Client: The surface my nanobody covers is mainly the C-terminal tail and a nearby helix of a bacterial DUF4160 domain-containing protein.

The target sequence is: MPVLARFYGMVVKMYLQGKEHGMAHIHVIYGECAGVIDVKTGQMLEGDLPAKALTMVREWTAANRDALLEMWETQSFRQLLPLE

The starting nanobody is: EVQLLESGGGEVQPGGSLRLSCAASGFISDNDVMSWYRQAPGKQREWVSVIWSGGRIAYAESVKGRFTISRDNAKNTLYLQMSSLRAEDTAVYYCARLRRVRGADTPDSWGQGTLVTVKP

Predicted structure:
């Protein structure tokens, strides 16, 4: 499972799930909490993250949307800049 | 527009050290966001270290504790001090200036790259 970024106690991952699973998404781990975020909309599809963590990950996702979509489509992953 | 020129690459044994330099042909200051990227054979170019305009610094997890980014504004130069080098650090290293575009810090100027080879 490739780790794409780490910031403020969060770990952001992208799974090798190909297009047959539908929407581009990322997995966010924050302590004992986890969430699945839709790359295009920033909405949490599954899980539960504290409000501050969700706000930060949505900001990061919006800033990196094009890179995340590219990596999802190509399945060629790289680390991205953390949230400032 | 700034033009960036990297130097200091070369071959090194595992555990060795190198210092990379990035000379700018225009003015750079503490207000610029500067970064180092690298591209290993067969891989995408990836972020290594960044120094933001507020002076905050971050490193990719794979290099944290081994690499140090710094800048000398009087010399218009960005540095990357690399130590405890490993075979997986082999790559072409690029200096970049970033601009905030739609909330993302995005490279708007690149250097030509300098090759670092860590022998297996």
């Amino acid at each position: 499972m490739p780790v794409l970024a780490r910031f403020y106690g969060m770990v952001v991952k992208m799974y090798l799930q190909g297009k047959e699973h539908g929407m581009a998404h990322i997995h966010v781990i924050y302590g004992e909490c986890a969430g699945v975020i839709d790359v295009k909309t920033g909405q949490m599809l599954e899980g539960d993250l504290p409000a501050k963590a969700l706000t930060m990950v949505r900001e990061w996702t919006a800033a990196n949307r094009d890179a995340l979509l590219e990596m999802w489509e190509t399945q060629s992953f790289r680390q991205l800049l953390p949230l400032e | 527009e700034v033009q960036l020129l990297e130097s200091g690459g070369g071959e090194v044994q595992p555990g060795g050290s190198l210092r990379l330099s990035c000379a700018a042909s225009g003015f750079i200051s503490d207000n610029d966001v500067m970064s180092w990227y690298r591209q290993a054979p067969g891989k995408q170019r990836e972020w290594v270290s960044v120094i933001w305009s507020g002076g905050r610094i971050a490193y990719a997890e794979s290099v944290k504790g081994r690499f140090t980014i710094s800048r000398d504004n009087a010399k218009n130069t960005l540095y990357l001090q690399m130590s405890s080098l490993r075979a997986e650090d082999t790559a072409v290293y690029y200096c970049a200036r970033l601009r905030r575009v739609r909330g993302a810090d995005t490279p708007d100027s690149w250097g030509q790259g300098t090759l670092v080879t860590v022998k297996p």

What holds them together?

Consultant: Every structure and binding effect here is a computed estimate, presumably reasonable but never measured. Numbering runs sequentially along each chain, without an antibody scheme. The binder's framework Trp47 and CDR2 residues Val50 and Trp52 cover target Leu81, Pro82 and Glu84. In CDR3, Arg100 forms a salt bridge with target Glu84, and Ala104 rests on target Ala63. Each round is compared with the parent, the best design so far.

Client: What do W52K, G103I and A104L do?

Consultant: They are predicted to impair binding severely. In the parent, binder Trp52 lies against target Pro82 and Glu84, while Gly103 and Ala104 sit by target Ala63. The variant cannot be placed reliably. Losing the aromatic surface or crowding the helix could be responsible.

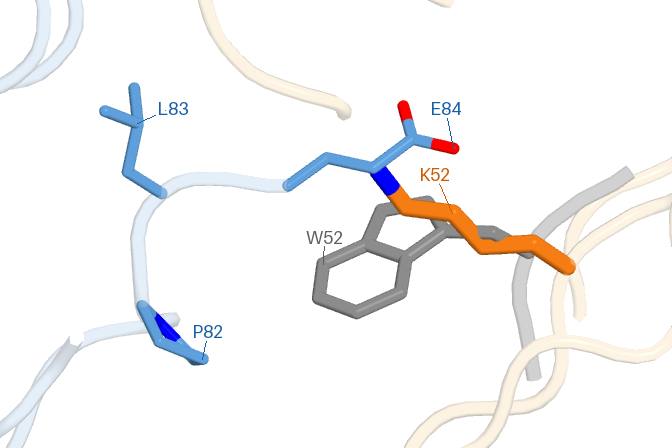
W52K on the parent's pose near target Pro82, Leu83 and Glu84, with the old side chain gray, the new one orange and target residues blue. These views use one predicted model apiece and draw its polar contacts as dashes; the description keeps to bonds found in a majority of the models.

Client: And R56L with R100N?

Consultant: Computed binding goes far down, so the start remains the parent. Binder Arg56 in CDR2 only grazes target Tyr8, Leu83 and Glu84, whereas Arg100 pairs with that glutamate. No dependable pose emerges, but removing positive charges near the acidic end of the tail may hurt.

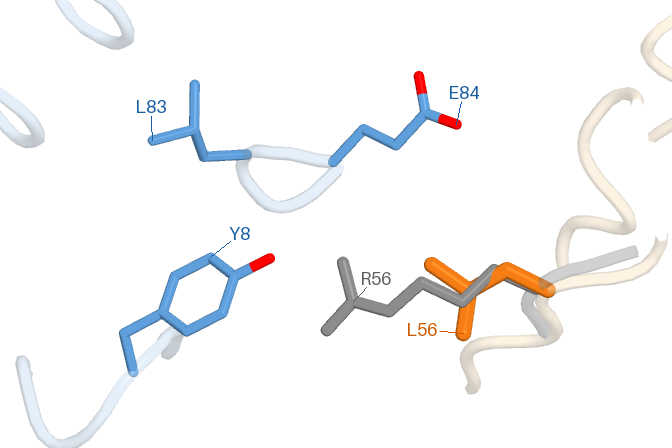
R56L laid onto the parent's pose, beside target Tyr8, Leu83 and Glu84.

Client: What about A104D, D105Y and P107I, all in CDR3?

Consultant: This variant is predicted to bind far better and becomes the parent. Binder residue 104 leaves target Ala63 to lie against Asn64 and Asp66, hydrogen bonding to the backbone of Arg65 and Asp66 despite the nearby like charge. Binder Tyr105 removes a negative charge near target Glu84 and makes a backbone hydrogen bond with target Ala63. Ile107 just brushes target Arg78.

The binder also shifts: Arg100 loses its salt bridge, while framework Arg45, Glu46 and Trp47 engage target Gln79. Relieved repulsion at Glu84 and new backbone bonds plausibly help, though no single replacement can take the credit.

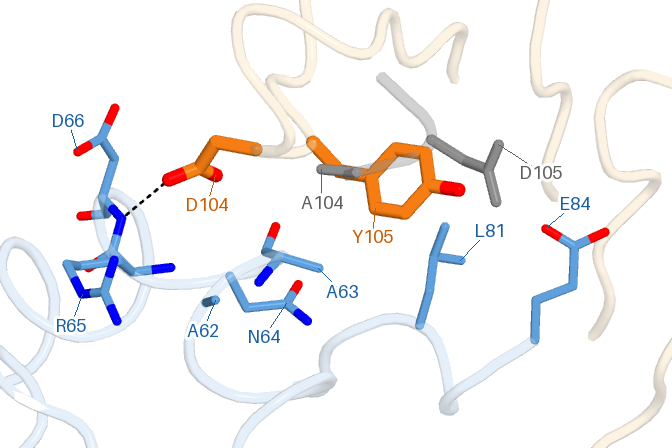
A104D and D105Y with target Ala62 through Asp66, Leu81 and Glu84.

Client: How do G103D and D104F fare?

Consultant: Predicted binding is greatly reduced. Binder residue 103 trades light contact with target Ala62 and Ala63 for a graze of Glu59. Phe104 settles on those alanines, but its ring cannot supply aspartate's hydrogen bonds. The pose moves and the framework's bonds to target Gln79 go, probably adding to the loss.

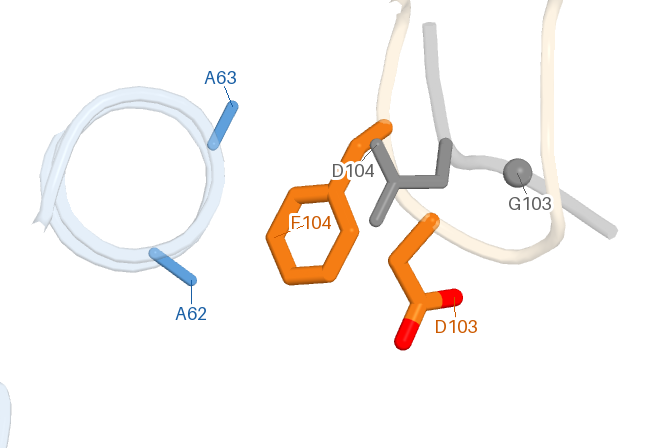
D104F and G103D near target Ala62 and Ala63, with the parent laid onto the new pose.

Client: What happens with R56T, L98D and D104K?

Consultant: They are predicted to diminish binding sharply, leaving no trustworthy pose. The parent's Arg56 hardly reaches the target, but Leu98 in CDR3 meets target Leu81 and Asp104 bonds to the helix backbone. A charge beside that leucine is probably costly, and lysine cannot accept hydrogen bonds as aspartate does.

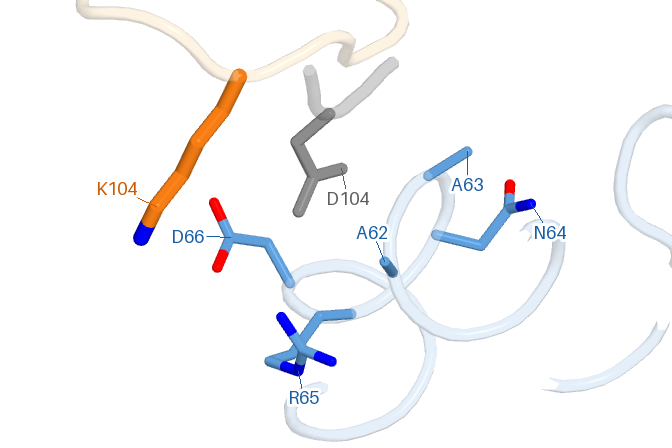
D104K on the parent's pose, beside target Ala62 through Asp66.

Client: And V50T, W52Y and R56K in CDR2?

Consultant: That design is predicted to bind much worse. In the parent, Val50 touches target Leu81, Trp52 spans target Pro82 to Glu84, and Arg56 is peripheral. The new contacts are uncertain, but a more polar residue 50 and a smaller ring may cover the tail poorly.

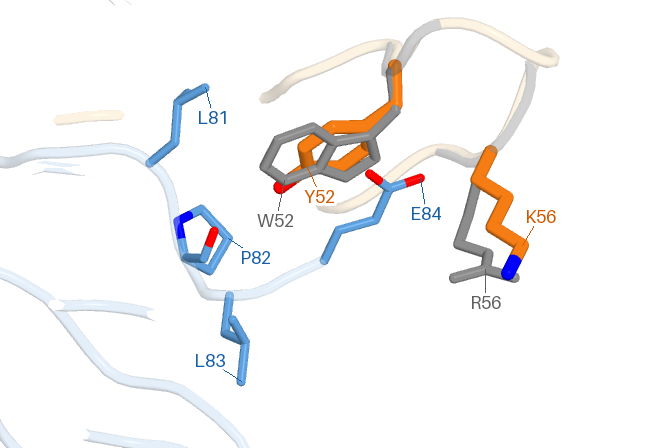
W52Y and R56K on the parent's pose, along target Leu81 through Glu84.

Client: What if W52Y comes with D104M?

Consultant: Computed binding drops steeply. Binder Tyr52 stays on the tail, contacting target Leu81 and Glu84 and bonding to the Pro82 backbone. Met104 lies on target Ala63 and Asp66 without aspartate's hydrogen bonds. The framework also lets go of target Gln79, which its new contacts apparently fail to offset.

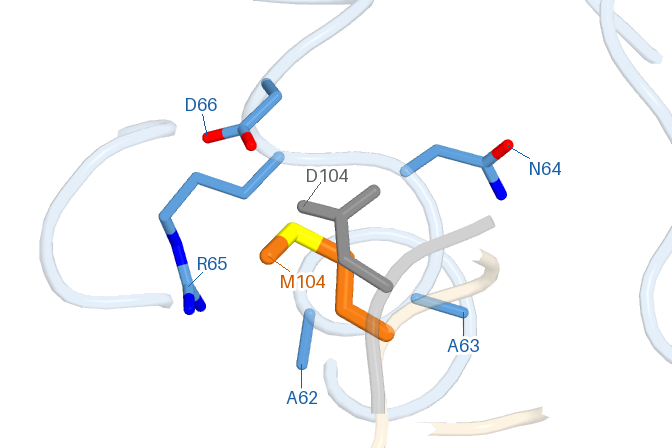
D104M beside target Ala62 through Asp66.

Client: How about I57T, L98H and D108E?

Consultant: Predicted binding is essentially unchanged, so the parent stays. Binder residue 57 in CDR2 has no lasting contact either way, and His98 meets target Leu81 as leucine does. Glu108 in CDR3 gains a salt bridge to target Arg78, and framework Tyr37 engages target Leu81, but Asp104 loses its bonds to the helix. Gains and losses may cancel.

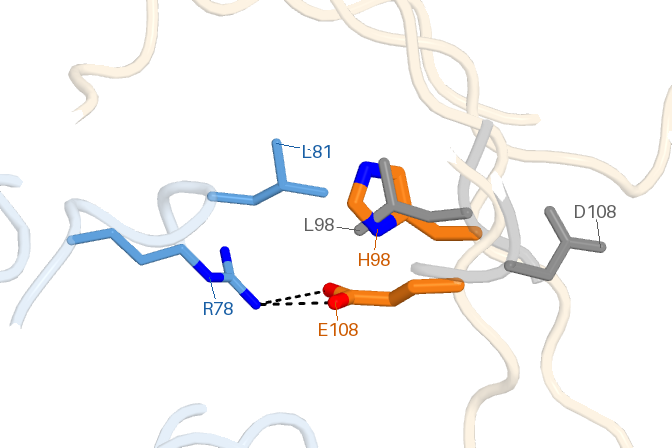
L98H and D108E with target Arg78 and Leu81.

Client: And L98H with D32N?

Consultant: The pair is predicted to improve binding, and both are carried forward. Binder His98 keeps the contact with target Leu81, while residue 32 in CDR1 has no steady partner before or after. Elsewhere, binder Arg99 pairs with target Asp66, Tyr105 reaches target Asn64 and Gln44 meets target Arg78, although Asp104 gives up its hydrogen bonds. The benefit may come from CDR3 resettling.

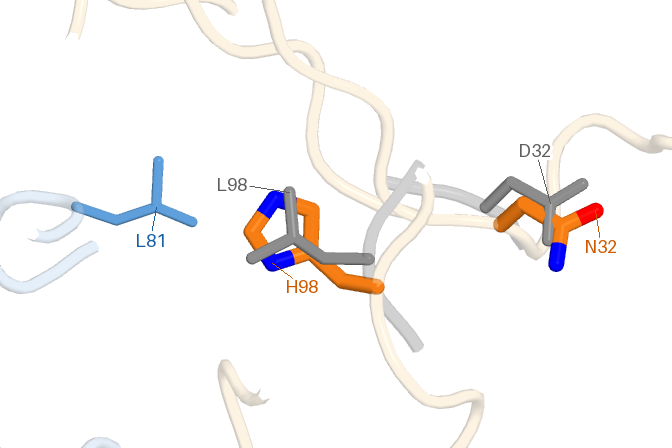
L98H and D32N, with target Leu81.

Client: What do V33I, W52F and H98L give?

Consultant: A large fall in computed binding. Binder residue 33 in CDR1 loses its faint touch on target Leu81, and Leu98 only skims that residue. Phe52 keeps the contact with target Glu84 and adds Pro82, but the binder shifts and Arg45 loses its backbone pairing with target Gln79. A looser hold on the tail is a likely cause.

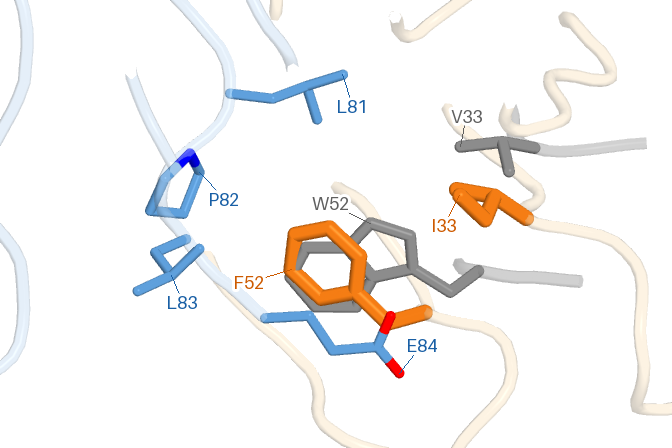
W52F and V33I with target Leu81 through Glu84.

Client: What about W52K with T106R?

Consultant: They are predicted to impair binding heavily, and no reliable pose results. The parent's Trp52 lies against target Glu84, and Thr106 in CDR3 grazes target Ala63 and Asp66. Positive charges might seem suited to those acids, but apparently cannot stand in for the broad ring.

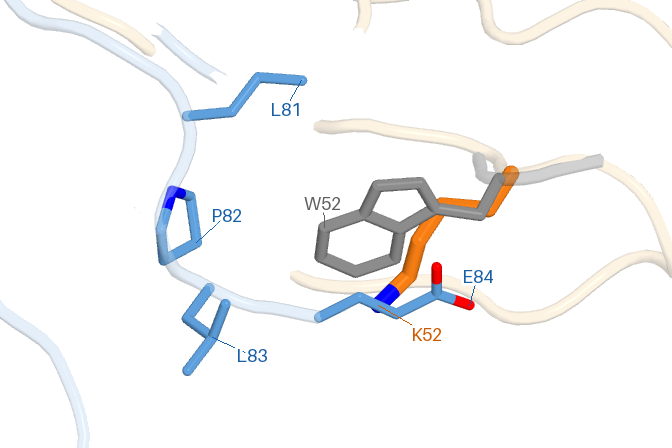
W52K on the parent's pose, near target Leu81 through Glu84.

Client: And R99F with Y105K?

Consultant: Predicted binding is much reduced. Binder Phe99 loses the salt bridge to target Asp66. Tyr105 links target Ala63 and Asn64 on the helix to Leu81 and Glu84 on the tail, whereas Lys105 merely brushes target Asp66. Losing that link could explain much of the drop, though the replacements are not separated.

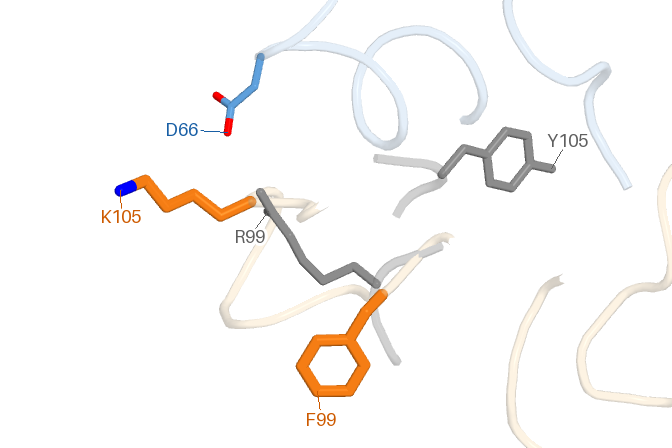
Y105K and R99F near target Asp66, with the parent laid onto the new pose.

Client: How does the round with W52Y, R99K and D104A go?

Consultant: The variant is predicted to bind far worse. Binder Tyr52 stays on target Glu84 and bonds to the Pro82 backbone. Lys99 drops the salt bridge, and Ala104 exchanges a like-charge approach to target Asp66 for contact with Ala63. Binder Tyr105, though unchanged, loses its packing on helix and tail, so the damage may be partly indirect.

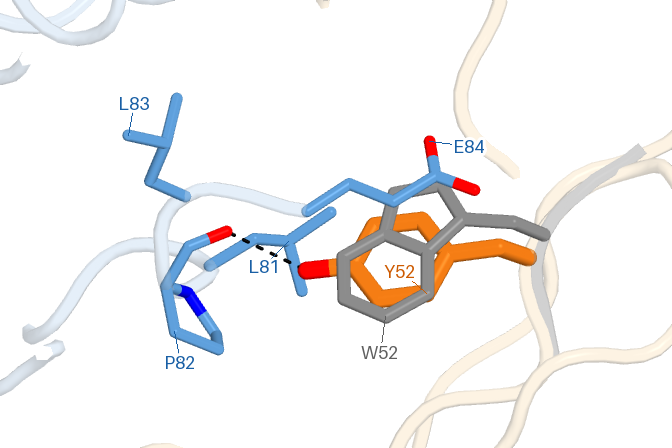
W52Y beside target Leu81 through Glu84.

Client: What of V50M and W52N?

Consultant: Computed binding goes down a long way. The parent's Val50 and Trp52 cover target Leu81 and Glu84. Without a credible new pose, I can only suggest that methionine fits poorly or that asparagine offers too little surface.

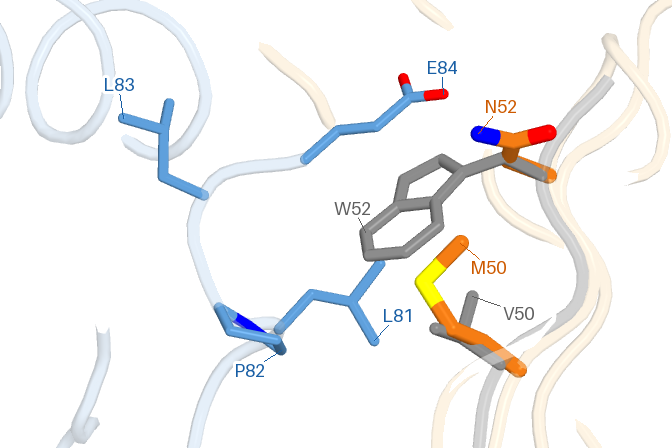
W52N and V50M on the parent's pose, along target Leu81 through Glu84.

Client: And I57T, R99K and D108E together?

Consultant: They are predicted to boost binding, and this becomes the parent. Binder residues 57 and 108 make no persistent target contact before or after, and Lys99 gives up the salt bridge to target Asp66. The contacts do not explain the gain, but that bridge is evidently dispensable.

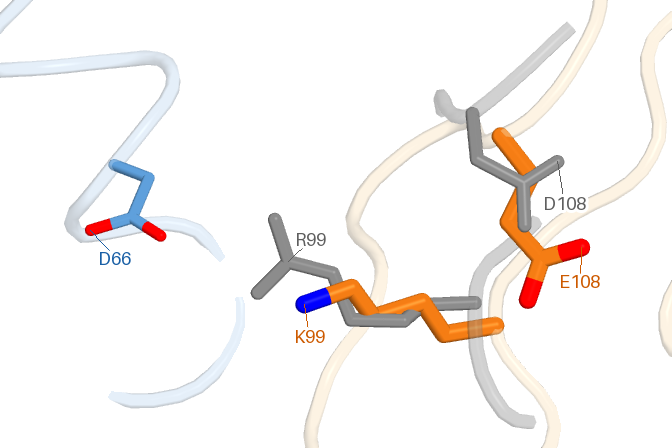
R99K and D108E, with target Asp66.

Client: What do V50L, W52Y and I107D do?

Consultant: They are predicted to diminish binding greatly, leaving the pose unresolved. In the parent, Val50 and Trp52 both press on target Leu81, and Ile107 lightly touches target Arg78. Reshaping the cover over that leucine may cost more than an aspartate near the arginine could return.

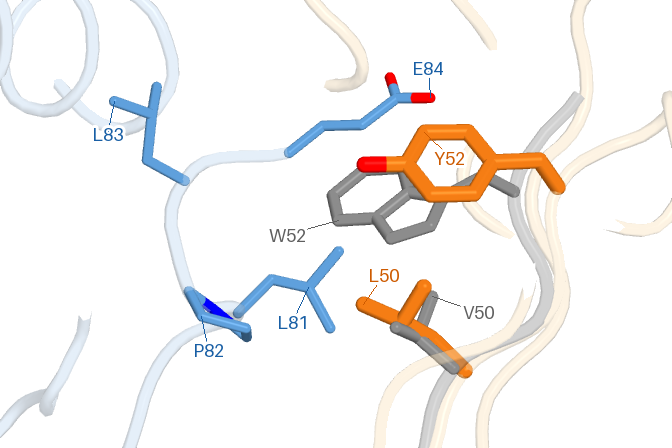
W52Y and V50L on the parent's pose, near target Leu81 through Glu84.

Client: And H98L, Y105N and E108D?

Consultant: This design is predicted to bind much worse. Binder Leu98 still meets target Leu81, and residue 108 remains without a steady partner. Asn105 keeps tyrosine's contacts with target Ala63, Asn64 and Leu81, but lacks its hydrogen bond to the Glu84 backbone. Shorter reach may matter, although so small a contact change only partly explains the fall.

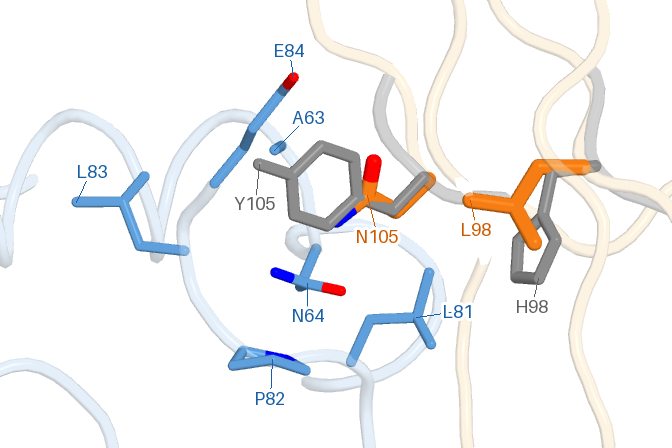
Y105N and H98L with target Ala63, Asn64 and Leu81 through Glu84.

Client: Which design is best overall?

Consultant: The one carrying D32N, I57T, L98H, R99K, A104D, D105Y, P107I and D108E, which is predicted to bind far better than the start.

Its sequence is: EVQLLESGGGEVQPGGSLRLSCAASGFISDNNVMSWYRQAPGKQREWVSVIWSGGRTAYAESVKGRFTISRDNAKNTLYLQMSSLRAEDTAVYYCARHKRVRGDYTIESWGQGTLVTVKP

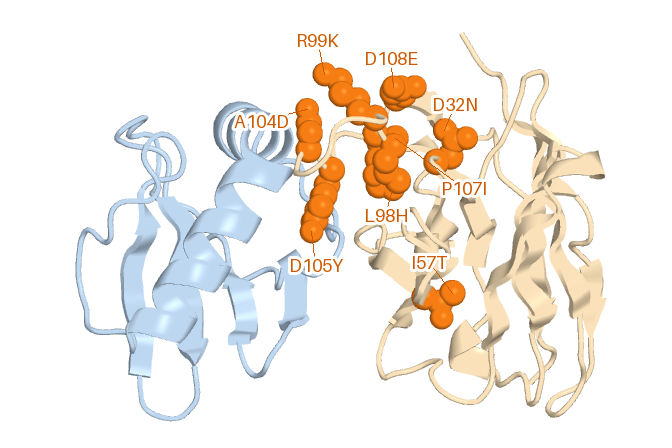
The final complex, with the target pale blue, the binder pale orange and side chains that differ from the start as orange spheres.

Client: So what does this target want from a binder?

Consultant: The predictions favor enclosing target Leu81 with aromatic and compact nonpolar side chains: binder Trp47, Val50, Trp52, His98 and Tyr105. Tyrosine seems to suit position 105 because it spans helix and tail, with a hydrogen bond to each. The framework contributes too: Arg45, Glu46 and Trp47 hold target Gln79, while Gln44 and Trp110 lie against target Arg78. Aspartate is the best-supported choice at binder position 104, although its hydrogen bonds do not persist.

The predictions disfavor replacing binder Trp52, Val50 or Tyr105, putting a charge beside target Leu81, and pulling the framework off target Gln79. These replacements always come with others, so individual blame remains an inference. Salt bridges appear less important than close packing and backbone hydrogen bonds, since computed binding can rise even as one disappears.